# Nanobody design against a bacterial SnoaL-like polyketide cyclase

## The starting interface

The starting design is a nanobody directed at a bacterial SnoaL-like polyketide cyclase.

Target: MKVSALELTQLFIEEAFNKGNLSALDKIIHPNYLYRSPGNEVKGIDELKAFISAFRHGFPDLSLKIDDQVFAEDKACTSFTLTGTHMEEFMGIPATNRQVNVHGIVMSRFQDNKILEDWEVLDELSLLQQLGVVPDLS

Starting nanobody: EVQLVESGGGLVQPGGSLRLSCVGSGRLSSTYQLGWYRQAPGQEPEFLARINGLGLAIYADSVKGRFTISRDLAKSTVYLQMDYLKPEDTAVYYCNARKLGSEPDAWGQGTQVTVSS

Predicted complex (target, then binder):
């Protein structure tokens, strides 16, 4: 790859999520980009920008920390921790002013020196429980 | 395959409001993500909004704060409430249904929205 998988994942996390520099995505995201998680499918850069923007709007202090990474030829698996304070509306959920700390894993596939696909599992149950919008299991 | 039919388009003055509706021929269950796009003549299609099965919504920056997506599961309908309309909002508006890991998205035929004095 002309730009390493490590560099692409670092730019994606640091520029888009941590700094909110969504224009950086134009250089690192493949035109045929596909994101999938158990509840969501996001196609293309415009939808991806809206998806990230929703998180950053709800959590202006959003921070993703890379905990570990594994690389293979055209793939990377990134373990991360998401933190933030729910200060604004998040995807229709009114501000709760609660802090969140949740873990996630994303598997990325690369093509043409860009991120082509992301398959993500975020601990969404824990996220919603920490926000107080679903009950704890006790 | 679900079939989608949009309605509610028309001519409106700048600053006005419209509510678009899109009805599915089959049950638009919570396994579908539903969305709205628009296309002006000579322009690429533009993503506007999407709502997932849990009711969580995302918006393009160009319409956030002015447009609101919602869905009615019982009526198999997705809505786009459009407020503070501008001449730049003039386009054909398309609804979209996307099922995770499924075939290509389903699209409606489109409904024209014209914002002009």
């Amino acid at each position: 790859m002309k730009v390493s998988a490590l560099e692409l994942t670092q730019l994606f996390i640091e520029e888009a999520f941590n700094k909110g520099n969504l224009s950086a995505l134009d250089k690192i995201i493949h035109p045929n980009y596909l994101y999938r998680s158990p509840g969501n499918e996001v196609k293309g850069i415009d939808e991806l920008k809206a998806f990230i923007s929703a998180f950053r709007h709800g959590f202006p202090d959003l921070s993703l920390k890379i905990d570990d990474q594994v690389f293979a030829e055209d793939k990377a698996c990134t373990s991360f921790t998401l933190t933030g304070t729910h200060m604004e509306e998040f995807m229709g959920i009114p501000a709760t002013n609660r802090q969140v700390n949740v873990h996630g894993i994303v598997m990325s596939r690369f093509q043409d020196n860009k991120i082509l696909e992301d398959w993500e599992v975020l601990d969404e149950l824990s996220l919603l429980q920490q926000l107080g919008v679903v009950p704890d299991l006790s | 395959e679900v079939q989608l039919v949009e309605s509610g388009g028309g001519l409106v003055q700048p600053g006005g409001s419209l509510r678009l509706s899109c009805v599915g021929s089959g049950r638009l269950s919570s396994t579908y993500q539903l969305g709205w796009y628009r296309q002006a003549p000579g322009q690429e299609p533009e993503f506007l909004a999407r709502i997932n099965g849990l009711g969580l919504a995302i918006y393009a920056d160009s319409v956030k704060g002015r447009f609101t997506i919602s869905r009615d599961l019982a009526k198999s309908t997705v809505y786009l409430q459009m407020d503070y309309l501008k001449p730049e909002d003039t386009a054909v508006y398309y609804c979209n249904a996307r099922k995770l890991g499924s075939e290509p998205d389903a699209w409606g035929q489109g409904t024209q929205v014209t914002v002009s004095s």

All structures here are predicted, and every verdict on binding is computed from them, not measured. Numbering runs sequentially along each chain and follows no antibody scheme.

The nanobody sits across a strand and an adjoining helix of the target. Its Y37, F47, R50 and R98 gather around target E47 on the helix, while its Q33, N52 and L100 meet the stretch from target P38 to E41. Binder D105 forms a salt bridge with target K43. In CDR2, L56 and I58 lie against a hydrophobic patch that includes target F51 and M91.

## The charged contacts and the CDR2 loop

Trial 1 combines Y59H, R98A and D105Q, and predicted affinity falls steeply. The model finds no reliable pose. Binder Y59 only grazes the target, but R98 and D105 pair with target E47 and K43, respectively. Neutral side chains cannot make those salt bridges, a likely reason for the fall.

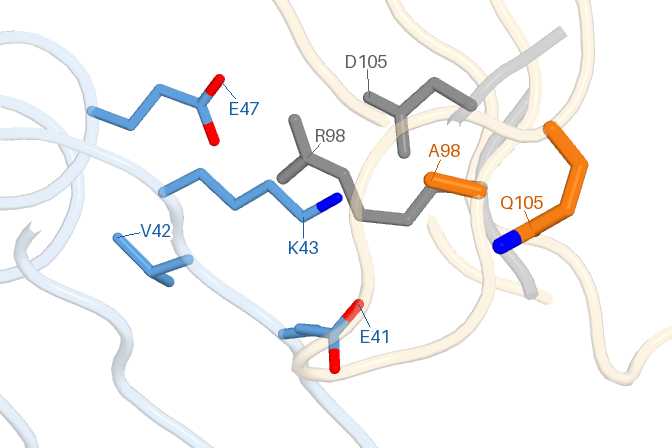
R98A and D105Q laid onto the parent's pose near target E41, K43 and E47, with old side chains gray, new ones orange and target residues blue. Throughout, dashed lines are the polar contacts of just the one model drawn; the description keeps to bonds found in a majority of the models.

With N52R, G55D and D105V in trial 2, computed binding goes far down. No convincing pose emerges. Arginine may be too large where binder N52 hydrogen-bonds to target N40, aspartate brings charge near target M91, and valine cannot pair with target K43. Any of these could be responsible.

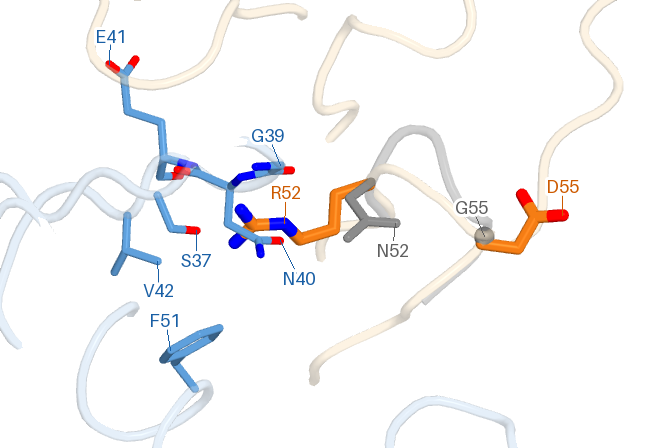
N52R and G55D laid onto the parent's pose near target G39, N40 and F51.

Trial 3 introduces L54R and A57T, and predicted affinity rises. Binder L54 has no steady partner, whereas arginine reaches target E124 to form a salt bridge. Binder T57 keeps the backbone hydrogen bond that alanine makes with target M91. The new charge pair is the likelier source of the gain, though it is not tested alone. This variant becomes the parent sequence, the base for further substitutions.

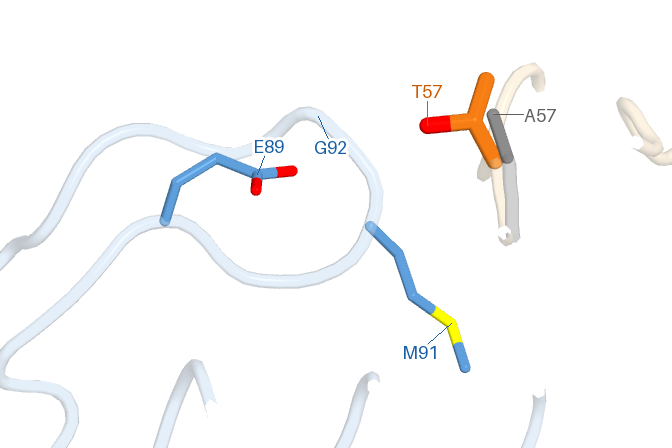
A57T beside target E89, M91 and G92.

Trial 4 makes G55I, T57Y and D105Y, for a much lower predicted affinity. The variant cannot be placed with confidence. Bulky side chains may crowd the CDR2 turn beside target M91, and tyrosine lacks the charge that binder D105 offers target K43.

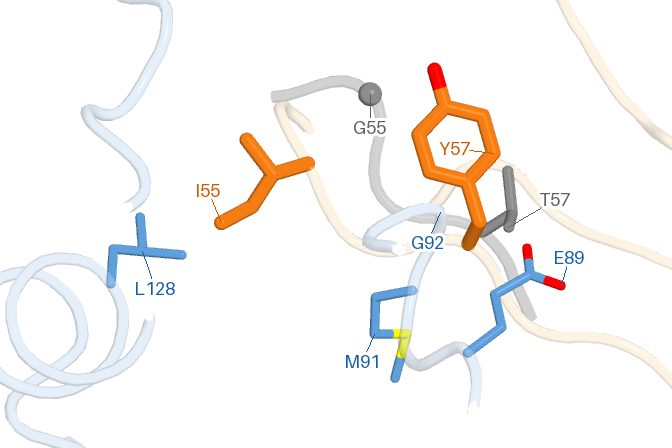
T57Y and G55I near target E89, M91 and L128.

In trial 5, Q33T and N52H send computed binding down. Binder Q33 packs against target N40 and E41 and hydrogen-bonds to the E41 backbone; the shorter threonine only brushes the strand. Binder H52 touches target N40 without asparagine's hydrogen bond. Although binder L56 gains target F51 and F90, binder T57 and I58 lose their hold on target M91, suggesting that the change spreads along CDR2.

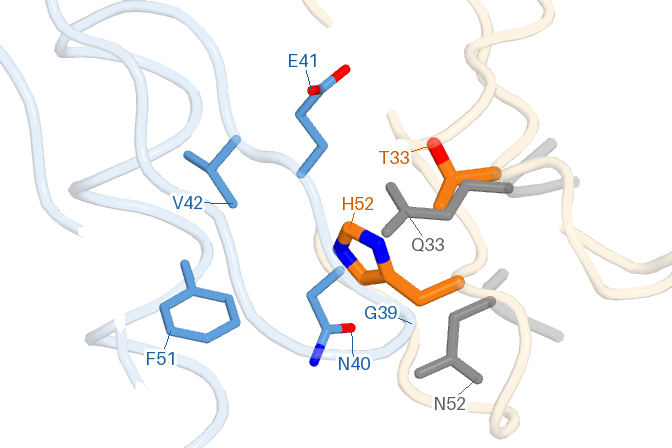
N52H and Q33T beside target G39, N40 and E41.

Trial 6 pairs R50G with K99H, and predicted affinity falls sharply. No dependable pose remains. Since binder K99 hardly meets the target, suspicion rests on glycine, which removes the salt bridge from binder R50 to target E47.

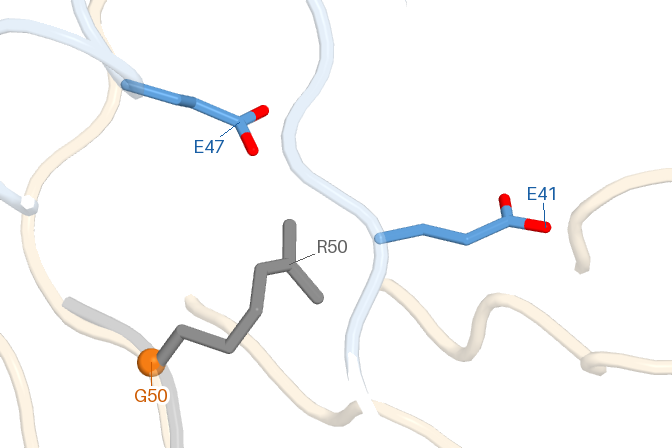
R50G laid onto the parent's pose near target E41 and E47.

## The hydrophobic patch and the neighboring strand

After L56P and T57I in trial 7, predicted affinity is essentially unchanged. Binder L56 lies on target M91 and I93, while proline nestles among target F51, A54, F55, F90 and M91. However, position 57 loses its backbone bond to target M91, and binder K64 loses its salt bridge to target E89. Gains and losses appear to cancel, and the parent sequence stays.

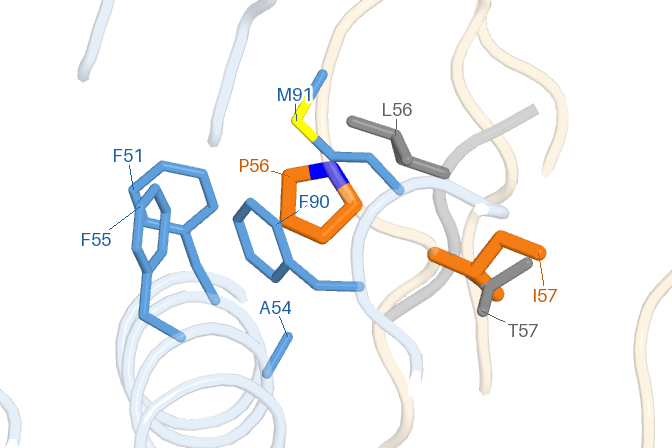
L56P and T57I among target F51, F55, F90 and M91, with the old binder laid onto the new pose.

Trial 8 brings Q33R and R50D, and computed binding goes down a long way. The model settles on no trustworthy pose. Aspartate at binder position 50 would face target E47 with a like charge, probably turning attraction into repulsion. Arginine may also fit poorly where binder Q33 meets the strand.

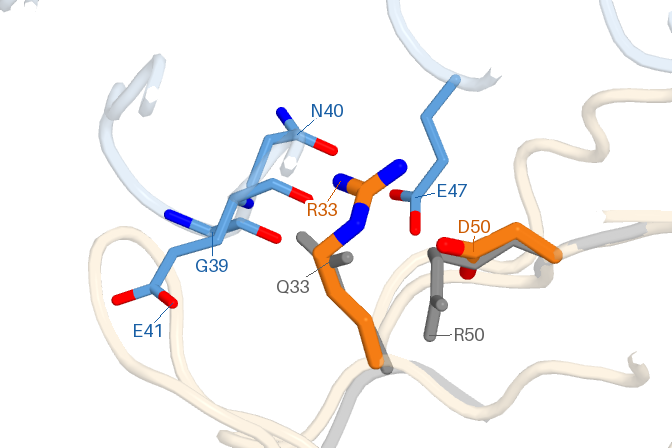
Q33R and R50D laid onto the parent's pose near target N40, E41 and E47.

Predicted affinity is far lower with Q33E, R54Y and E103D in trial 9. The pose is again uncertain. Binder E33 would put negative charge beside target E41, and tyrosine cannot replace the salt bridge from binder R54 to target E124. Binder E103 has no steady contact to lose in this parent sequence.

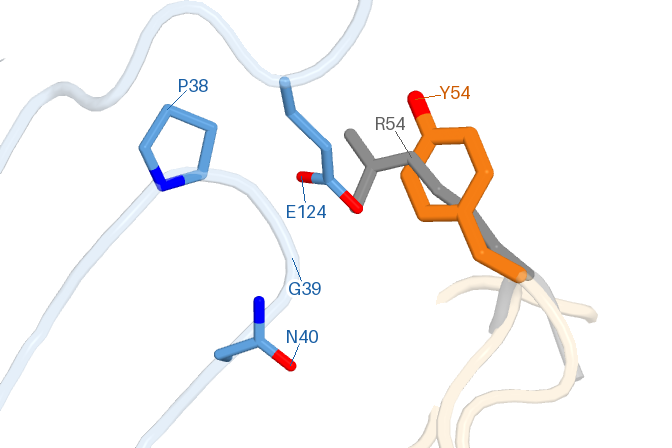
R54Y laid onto the parent's pose near target P38, N40 and E124.

Trial 10 makes Q33L and L56M, and computed binding goes up. Binder L33 still rests on target N40 and E41, without glutamine's hydrogen bond. Binder M56 keeps target M91 and trades target I93 for F90, perhaps because a flexible, unbranched side chain suits this patch. Binder R50 now also packs against target E47, while binder N52 loses its hydrogen bond to target N40. Both substitutions enter the parent sequence.

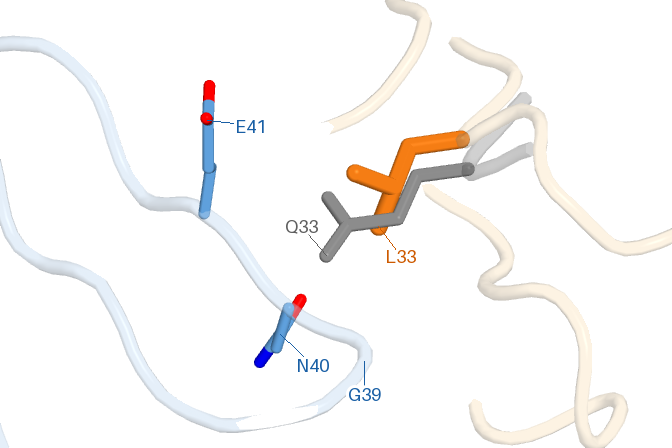
Q33L beside target G39, N40 and E41.

Trial 11 tries M56L with I58M, and predicted affinity falls heavily. Leucine at binder position 56 returns from target F90 to I93. Binder M58 keeps target A50 and F51 but loses isoleucine's contact with M91. Poorer filling of the patch may be the cause, along with lost contacts elsewhere, including binder D61's hydrogen bond to target S53.

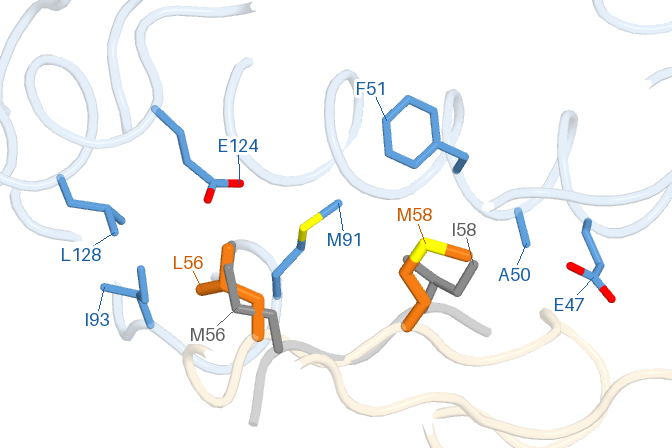
I58M and M56L near target A50, F51, M91 and I93.

## CDR3 and the edges of the site

With R98S and L100F in trial 12, predicted affinity is much lower. Binder S98 hydrogen-bonds to target E41 but gives up arginine's salt bridge to target E47 and its packing against target K43. Binder F100 reaches target W119, leaving leucine's place on target G39 and N40. The whole pose shifts, plausibly because R98 no longer anchors it.

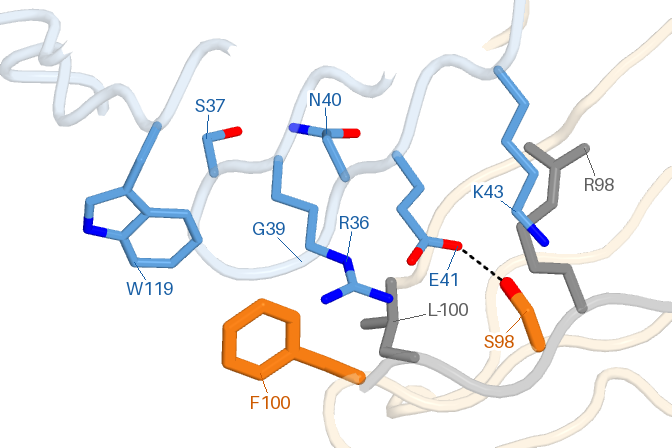
L100F and R98S near target N40, E41, K43 and W119.

R54N and D105Y, in trial 13, take computed binding far down. Binder N54 touches target M91 instead of pairing with target E124, and binder Y105 offers target K43 a hydrogen bond in place of a salt bridge. Neutral contacts seem a poor exchange for these charge pairs.

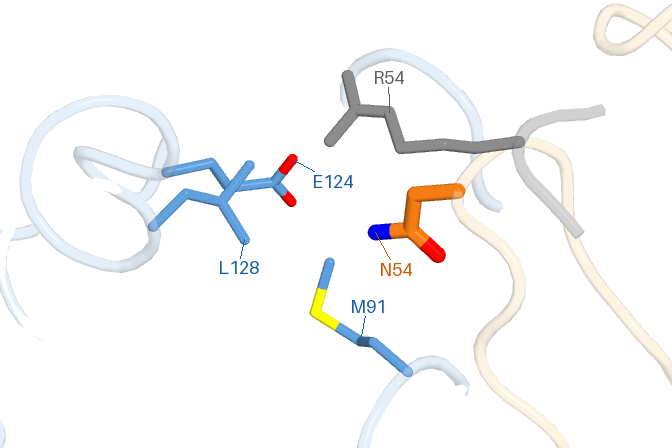
R54N near target M91, E124 and L128.

Trial 14 combines Y59L and D105E, and predicted affinity falls markedly. Binder position 59 still only skims target A50, and glutamate keeps the salt bridge to target K43. Binder R50 loses its packing against target E47, but the contacts do not explain so large a drop.

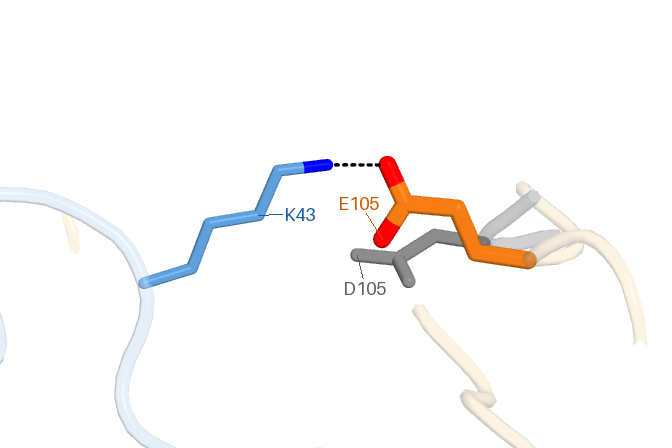
D105E beside target K43.

Trial 15 introduces L33G, I58F and L100I, and predicted affinity is higher. Glycine at binder position 33 gives up leucine's contact with the strand, and binder N52 regains its hydrogen bond to target N40. Binder F58 keeps target A50 and F51 and exchanges M91 for V42, a nonpolar setting suited to an aromatic ring. Binder I100 moves from target G39 and N40 to R36, E41 and W119. The new packing may outweigh losses such as binder T57's backbone bond to target M91. All three substitutions are carried forward, their separate shares unknown.

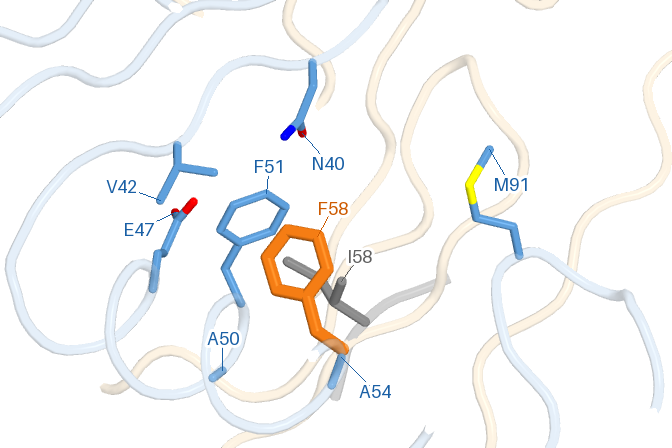
I58F among target V42, A50, F51 and M91.

In trial 16, N52L and D105W leave computed binding far lower. Leucine touches target N40 and tryptophan lies against target K43, but the hydrogen bond and salt bridge at those sites are gone. Binder R98 also loses its bond to the target E41 backbone, though it gains a salt bridge with that side chain. Packing alone appears insufficient at these polar sites.

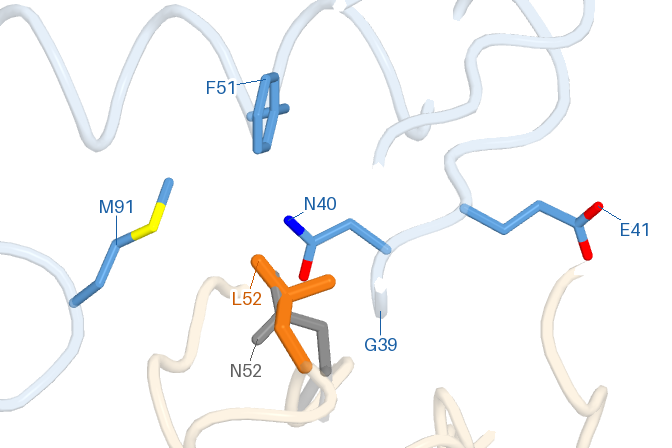
N52L near target G39, N40 and E41.

Trial 17 makes R54F and I100L, and predicted affinity falls a long way. No credible pose is found. In the parent sequence, binder R54 pairs with target E124 and hydrogen-bonds to the backbone of target P38; phenylalanine can do neither. That seems the likelier cause, since earlier parent sequences tolerate leucine at position 100, although isoleucine's packing on target W119 may also matter.

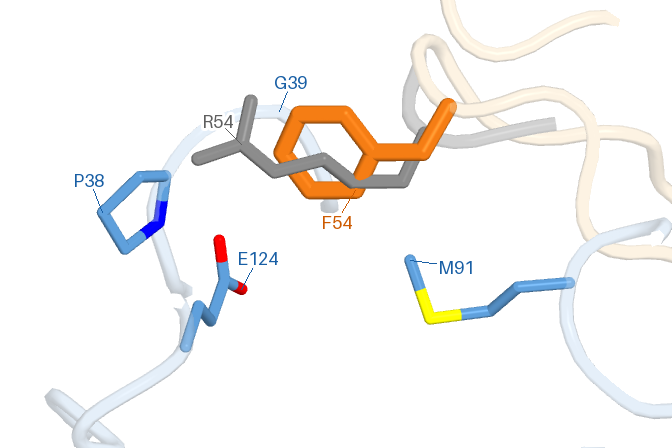
R54F laid onto the parent's pose near target P38, M91 and E124.

## The resulting interface

The best design comes from trial 15 and differs from the start by Q33G, L54R, L56M, A57T, I58F and L100I. Its predicted affinity is far higher than the starting design's, and its interface is modelled with confidence.

Final nanobody: EVQLVESGGGLVQPGGSLRLSCVGSGRLSSTYGLGWYRQAPGQEPEFLARINGRGMTFYADSVKGRFTISRDLAKSTVYLQMDYLKPEDTAVYYCNARKIGSEPDAWGQGTQVTVSS

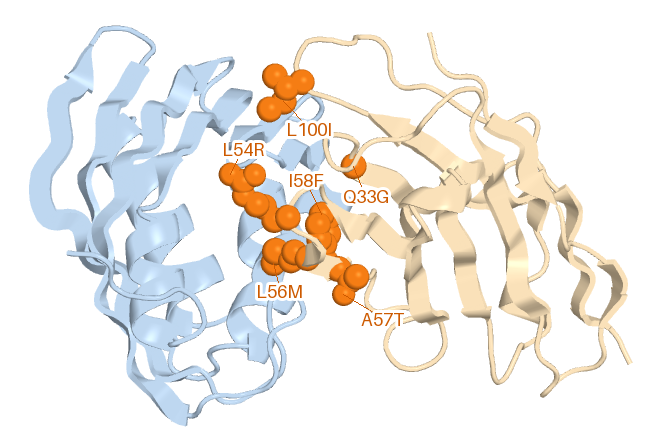
The final complex, with the target pale blue, the binder pale orange and side chains that differ from the start as orange spheres.

Because every trial changes several residues, preferences at single positions are inferences. The predictions favor complementary charges: binder R50 and R98 at target E47, supported by binder Y37 and F47; binder R54 at target E124; and binder D105 at target K43, with binder E103 also pairing with target R36 and K43.

They also favor nonpolar side chains on the patch around target F51, F90 and M91, with methionine at binder position 56 and phenylalanine at 58. Along the strand, they favor a small polar asparagine at binder position 52 for target N40, and isoleucine at 100 toward target W119. Binder position 33 can do without a side chain.

The changes to avoid are those that accompany lower predicted affinity: removing the arginines at binder positions 50, 54 or 98, replacing binder N52 or D105 (even D105 with glutamate), replacing binder G55, and placing acidic side chains opposite target E41 or E47.